Interviewer: What surface does the binder cover?

Designer: A largely hydrophobic patch of helices and strands, edged with charged residues, on a polyhydroxyalkanoic acid system protein from Sphingomonas. All structures and binding effects here are predictions and may be mistaken.

Interviewer: The target is: MGTPISLDIPHSLGKEAVRQRLDGGIQRITEKIPGGGAVQHRWDGDTMHFTVSAMGQTIASTATVFADKVHAVVDLPAFLGLFANQVKAAIEKEAPKLLK

The starting 83-residue minibinder is: PRGGSFNFFFMLLYFAAFASIGKYHYRRFRRRRYSEEEEEEFLELMRELFEELLEEIEEGDDEEAIEELLERFERKLERFLAA

Modelled complex:
Amino acid sequence: MGTPISLDIPHSLGKEAVRQRLDGGIQRITEKIPGGGAVQHRWDGDTMHFTVSAMGQTIASTATVFADKVHAVVDLPAFLGLFANQVKAAIEKEAPKLLK
Amino acid sequence: PRGGSFNFFFMLLYFAAFASIGKYHYRRFRRRRYSEEEEEEFLELMRELFEELLEEIEEGDDEEAIEELLERFERKLERFLAA
């Protein structure tokens, strides 16, 4: 069982541009992922499901795209739950950069 | 583009790596007899290491620098368990 973190990330790009930004971010990590890492994603309507894995630990997430925001849920592995506030703060700082 | 900045997905990748290192060493720590004080010391060490990781990500250091940092984390954790 993981520790979910949720947040809303505002944007003014429109839904299609946001989808392209998210797909682009996934592509960049896929092209440069170090050995032992993995990223997978799929779209289900306006919701992207994605996983990022390294060294046997996985972070599973969803991003649901609305006209004026993205609602993200990031499910932390149990050990990272010990640092959930710091993780949430880092996510809040970095995720908006994808939507600028 | 690039310039040493991490995108969100790279940040999550290194968080997963940190979790793996932490979980492995925490399991080893828990298999030994330990006091509440020792557990607090372990968790404080992990907090300090996580803060170092966040600082490197924010500085935009390259992949090699972060991987070297993680190797240092493993050495620090091994020393803690050896004591």
């Amino acid at each position: 069982m993981g520790t979910p973190i949720s947040l809303d990330i505002p944007h003014s790009l429109g839904k299609e541009a946001v989808r392209q930004r998210l797909d682009g971010g996934i592509q960049r990590i896929t092209e440069k992922i170090p050995g032992g890492g993995a990223v997978q994603h799929r779209w289900d309507g306006d919701t992207m499901h994605f996983t990022v894995s390294a060294m046997g630990q996985t972070i599973a997430s969803t991003a649901t795209v609305f006209a004026d925001k993205v609602h993200a849920v990031v499910d932390l592995p149990a050990f990272l739950g010990l640092f959930a506030n710091q993780v949430k703060a880092a996510i809040e700082k970095e995720a908006p950069k994808l939507l600028k | 583009p690039r310039g040493g900045s991490f995108n969100f997905f790279f940040m999550l990748l290194y968080f997963a790596a940190f979790a793996s290192i932490g979980k492995y060493h925490y399991r080893r720590f828990r298999r030994r007899r330990y006091s509440e004080e020792e557990e607090e010391e372990f968790l404080e060490l992990m907090r300090e290491l996580f803060e170092e990781l966040l600082e490197e990500i924010e500085e935009g250091d390259d992949e090699e620098a972060i991987e070297e940092l993680l190797e240092r984390f493993e050495r620090k954790l091994e020393r803690f368990l050896a004591a």

Position numbers refer to the binder, while residues written like F50 are the target's.

Take F to L at position 6, A to K at 17, K to D at 23 and L to S at 43, all at sites that only graze the target. Is binding improved over the start?

Designer: No, predicted binding is on a par, so the start remains the running best. The new leucine meets R28, and the lysine lies against A54 and M55. These peripheral sites seem tolerant.

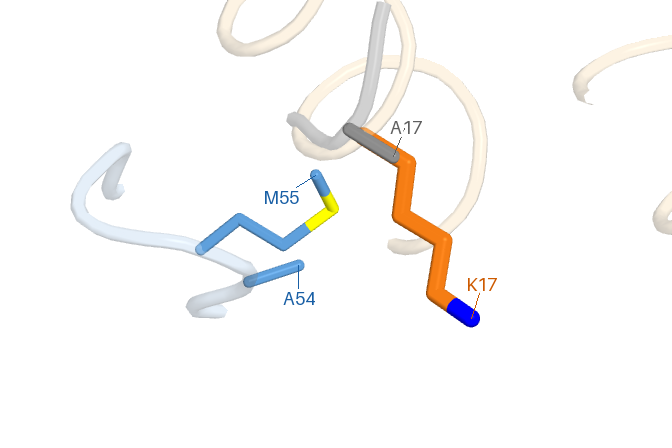
A to K at position 17 near target A54 and M55, with the old side chain gray, the new orange and target residues blue. In every panel, a dashed line is a polar contact in that particular model; the text follows the consensus of the predictions, so the two can differ.

Interviewer: Would N to P at position 7, L to F at 13 and L to K at 54 compromise the hold? Leucine 13 touches I29, P34, V52 and A54.

Designer: Yes, the predicted hold is far weaker. The binder shifts, with phenylalanine 13 against G25, I26, M48 and F50, previously partners of its own phenylalanine 9. The larger ring may displace that neighbor.

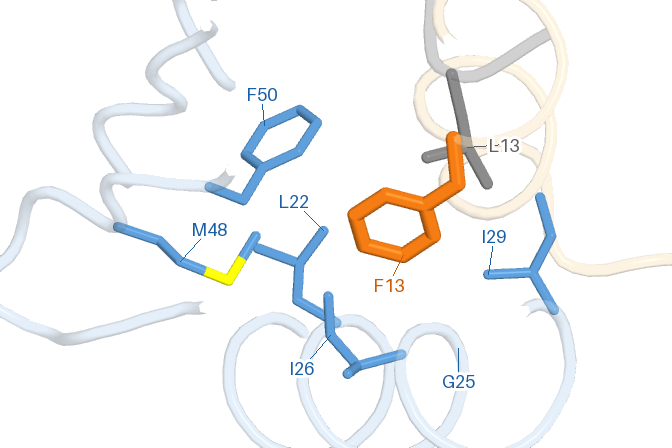
L to F at position 13 near target I26, M48 and F50, with the old binder overlaid on the new pose.

Interviewer: Is the variant with A to S at position 16, A to H at 19, G to L at 22 and M to Y at 46 stronger? Both alanines touch Q57, and the methionine meets F79 and F83.

Designer: No, it is predicted to be much weaker. In a shifted pose, serine contacts V52 and I59, histidine reaches L76 and P77, and tyrosine meets L80. Every change adds bulk, which may prevent close seating.

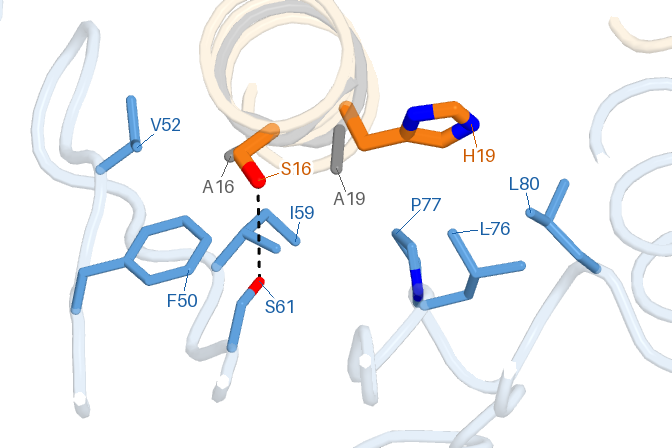
A to S at position 16 and A to H at 19 near target V52, I59 and P77, with the old binder overlaid on the new pose.

Interviewer: Position 10 touches R28, I29 and K32; 11 touches A90, I91 and E94; and 12 touches F50, V52 and I59. Briefly: F to W at position 10, M to L at 11, L to V at 12, and binding?

Designer: They impair it, in the model. Leucine 11 keeps the same partners, but tryptophan loses R28 and valine loses F50. Valine may be too short to fill that hydrophobic space.

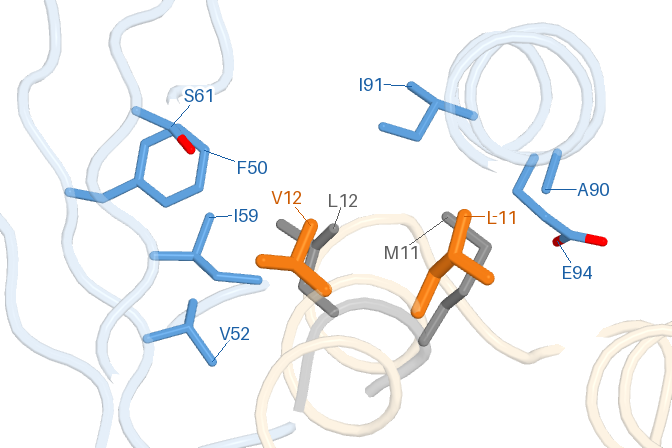
M to L at position 11 and L to V at 12 near target F50, I59 and I91.

Interviewer: Tell me plainly whether F to Y at position 8, M to Y at 11 and E to D at 67 help or harm. Phenylalanine 8 sits among F50, I91, A95 and L98.

Designer: They harm predicted binding greatly. The binder moves, tyrosine 8 trades F50 for I9, and tyrosine 11 leaves its site for L98. Bulkier rings bearing hydroxyls may fit this greasy surface poorly.

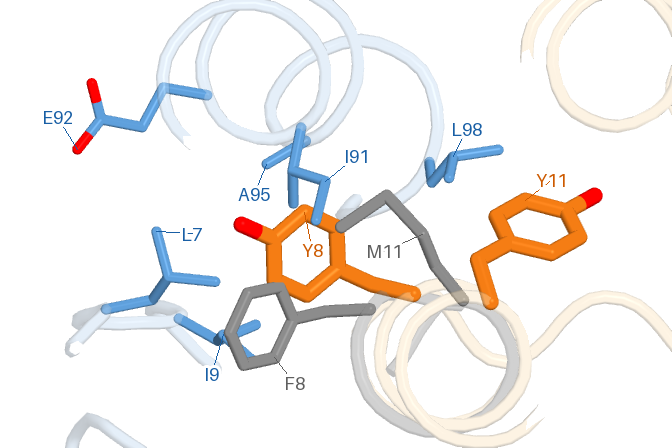
F to Y at position 8 and M to Y at 11 near target I91, A95 and L98, with the old binder overlaid on the new pose.

Interviewer: Do N to L at position 7, M to Y at 11, A to M at 17 and M to G at 46 reduce affinity? Of these, only the original methionines make firm contact, around I91 and F83.

Designer: Yes, computed affinity falls sharply. Tyrosine 11 keeps A90 and E94 but loses I91, while glycine hardly reaches F83. Lost hydrophobic packing on both binder helices is a plausible cause.

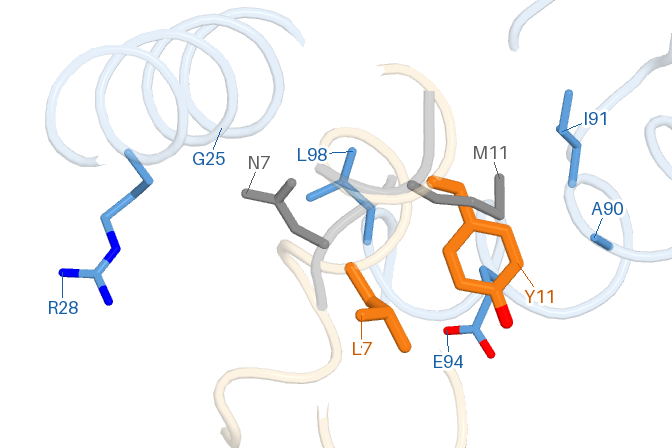
M to Y at position 11 and N to L at 7 near target A90, I91 and E94.

Interviewer: Compared with the running best, do A to D at position 16, Y to T at 26, L to I at 43 and L to K at 54 improve binding? The alanine rests against A54, Q57 and I59, the tyrosine against F79.

Designer: No, predicted binding declines steeply, and there is no reliable pose to inspect. Burying aspartate's charge beside I59 could be costly, but that is inference.

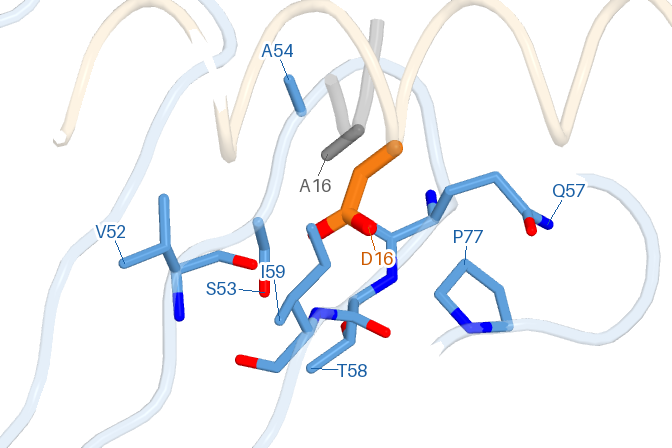
A to D at position 16 near target A54, Q57 and I59, with the variant overlaid on the earlier pose.

Interviewer: Would K to P at position 23, F to E at 50, L to F at 54 and E to V at 74 loosen the hold? Phenylalanine 50 covers F83, Q86 and V87.

Designer: Yes, a severe loss is expected, and the binder cannot be placed with confidence. Glutamate puts charge against hydrophobic residues, and proline may disrupt the binder's first helix.

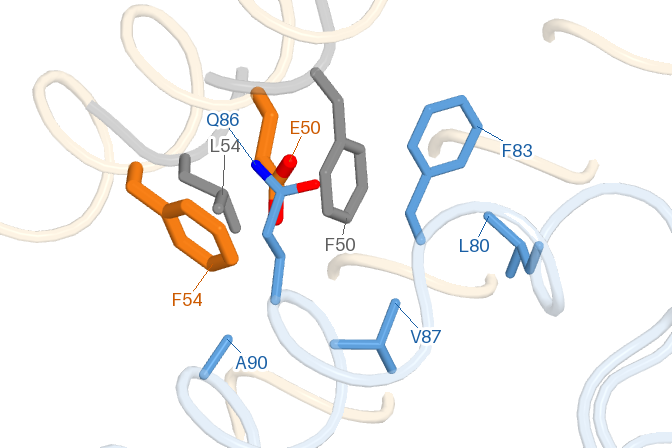
F to E at position 50 and L to F at 54 near target F83, Q86 and V87, with the variant overlaid on the earlier pose.

Interviewer: Is the variant with F to V at position 8, A to S at 17, K to D at 23 and R to E at 47 stronger? The ring reaches F50 and L98, and the arginine touches F83.

Designer: Yes, it is predicted to be stronger and becomes the running best. Valine sits against E94 and A95, and glutamate keeps F83. Binder asparagine 7 gains a hydrogen bond to the G25 backbone, and leucine 12 trades V52 for I91. A smaller residue at 8 may let the helix settle differently, though no change is isolated.

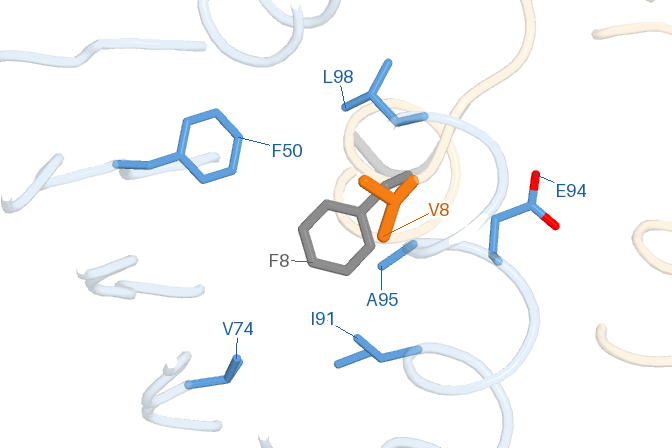
F to V at position 8 near target F50, E94 and A95.

Interviewer: Now phenylalanine 9 contacts G25, I26, M48, F50 and L98, and serine 20 hydrogen-bonds to the M55 backbone. Briefly, what do S to Q at position 5, F to I at 9, S to W at 20 and E to N at 63 do?

Designer: They badly impair modelled binding. Isoleucine reaches only L22 and G25, and tryptophan touches M55 without the hydrogen bond. Either loss could matter.

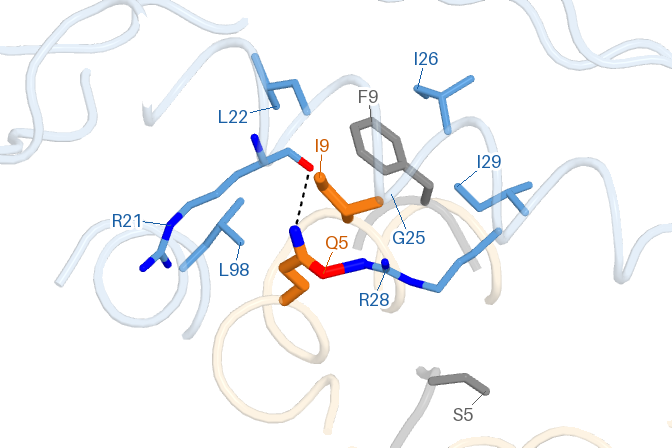
F to I at position 9 and S to Q at 5 near target L22, G25 and R28.

Interviewer: Plainly, do P to A at position 1, E to L at 58 and E to M at 63 help or harm? Glutamate 58 forms a salt bridge with K93.

Designer: Neither, really, by prediction, so they are not kept. Leucine lies against K93 and E94, and methionine against K32. The bridge may be dispensable, or the new packing may compensate.

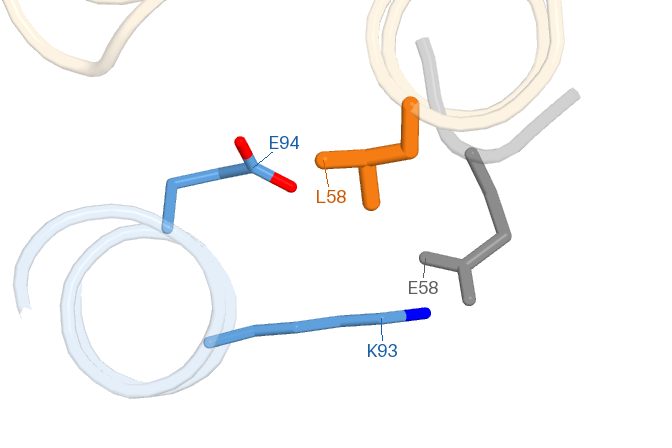
E to L at position 58 near target K93 and E94.

Interviewer: Do L to Q at position 12, S to V at 20 and E to Y at 63 reduce affinity? The leucine touches F50, I59 and I91, and the serine bonds to M55.

Designer: Yes, predicted affinity drops a long way, with no trustworthy pose. Glutamine would bring a polar amide into a hydrophobic site, and valine lacks serine's hydroxyl, so both are suspects.

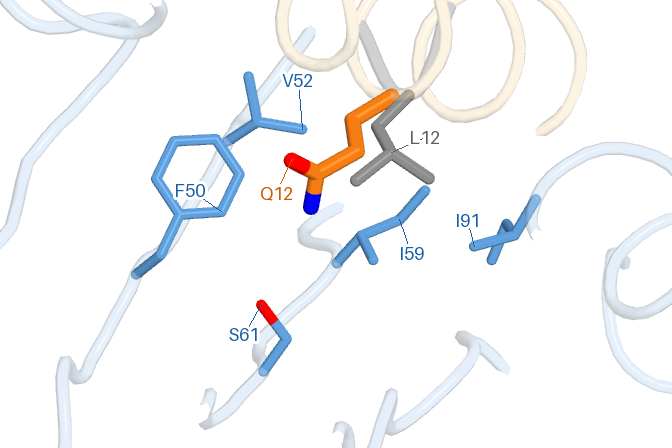
L to Q at position 12 near target F50, I59 and I91, with the variant overlaid on the earlier pose.

Interviewer: Do F to Y at position 15, E to I at 47 and L to A at 54 improve on the running best? The phenylalanine contacts V87 and A90, the glutamate F83.

Designer: No, computed binding declines greatly. The pose shifts, tyrosine has no stable partner, and isoleucine loses F83. The added hydroxyl may be hard to bury.

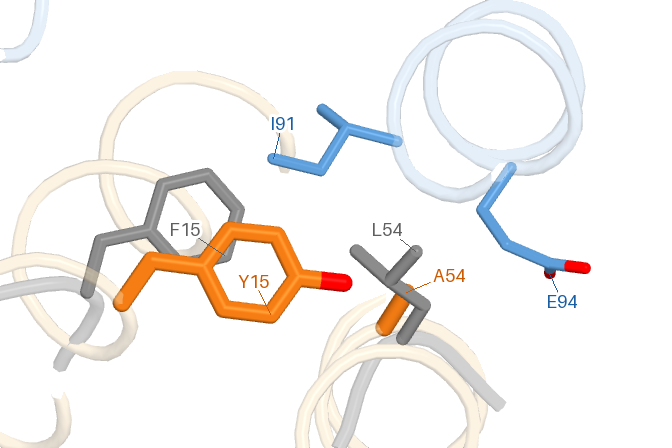
F to Y at position 15 and L to A at 54 near target I91 and E94, with the old binder overlaid on the new pose.

Interviewer: Would V to H at position 8, A to F at 16 and S to V at 17 compromise the hold? Valine 8 touches E94 and A95, and alanine 16 touches I59.

Designer: Yes, severely, in the prediction. Yet histidine hydrogen-bonds to E94, and phenylalanine spreads over V52, A54, Q57 and I59. Those gains don't explain the result, though bulk at 16 may disturb the fit elsewhere: position 7 loses its hydrogen bond.

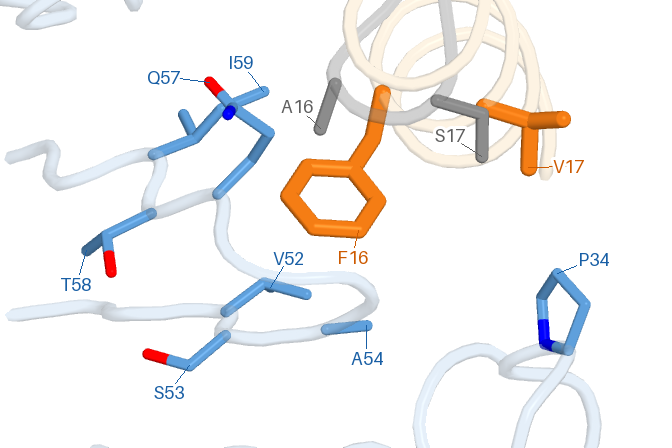
A to F at position 16 and S to V at 17 near target V52, Q57 and I59.

Interviewer: Is the variant with F to L at position 15, E to K at 39 and F to L at 50 stronger? Both rings touch V87, while position 39 has no lasting contact.

Designer: Yes, it is modelled as stronger and becomes the running best. Leucine 15 meets L80, leucine 50 keeps F83, and lysine still has no partner. Binder phenylalanine 18 switches from F83 to L80, and methionine 46 gains F83. Smaller hydrophobic side chains may let this cluster fit better.

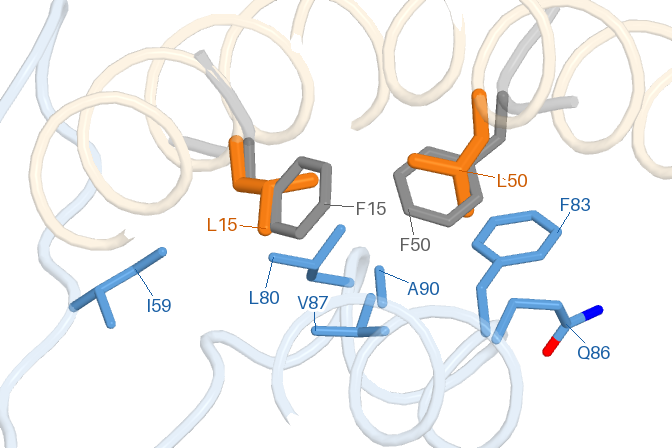
F to L at positions 15 and 50 near target L80, F83 and V87.

Interviewer: Phenylalanine 9 sits among L22, I26, M48, F50 and L98; phenylalanine 10 covers R28, I29, K32 and I33. Briefly: F to S at position 6, F to L at 9, F to I at 10, L to T at 50, and binding?

Designer: They impair predicted binding heavily. The binder shifts, leaving leucine 9 with only L22 and isoleucine 10 with G25 and I29, while threonine keeps F83. Positions 9 and 10 may need the reach of their rings.

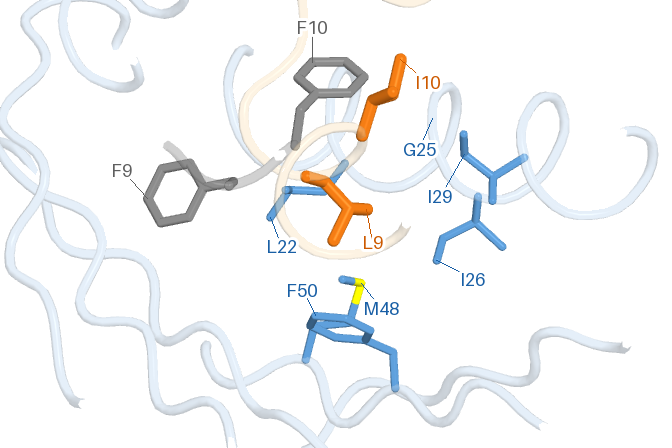
F to L at position 9 and F to I at 10 near target L22, G25 and I29, with the old binder overlaid on the new pose.

Interviewer: Which design is best overall?

Designer: The one carrying valine 8, leucine 15, serine 17, aspartate 23, lysine 39, glutamate 47 and leucine 50. It is predicted to bind better than the start, with a confidently modelled interface.

Its sequence is: PRGGSFNVFFMLLYLASFASIGDYHYRRFRRRRYSEEEKEEFLELMEELLEELLEEIEEGDDEEAIEELLERFERKLERFLAA

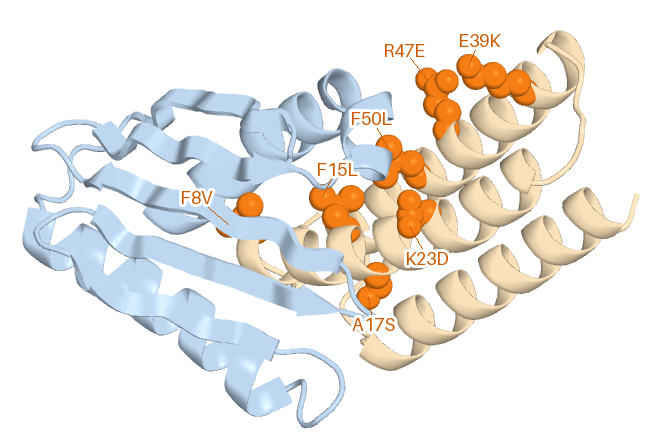
The final complex, with the target pale blue, the binder pale orange and side chains that differ from the start as orange spheres.

Interviewer: What does this target want from a binder?

Designer: The changes come in groups, so single-position lessons are inferences. The predictions favor a hydrophobic first helix: phenylalanine at 9 against M48 and F50, phenylalanine at 10 and leucine at 13 against I29, methionine at 11 against I91, and leucine at 12 against F50. They favor small alanines at 16 and 19, with asparagine 7 and serine 20 hydrogen-bonding to the target's backbone. From the second helix, methionine 46 covers F79 and F83.

Moderate size appears to suit positions 8, 15 and 50, where valine or leucine replaces a ring. The predictions argue against shrinking position 9, enlarging 13 or 16, placing tyrosine at 11, or putting polar groups at 12, 15, 16 or 50.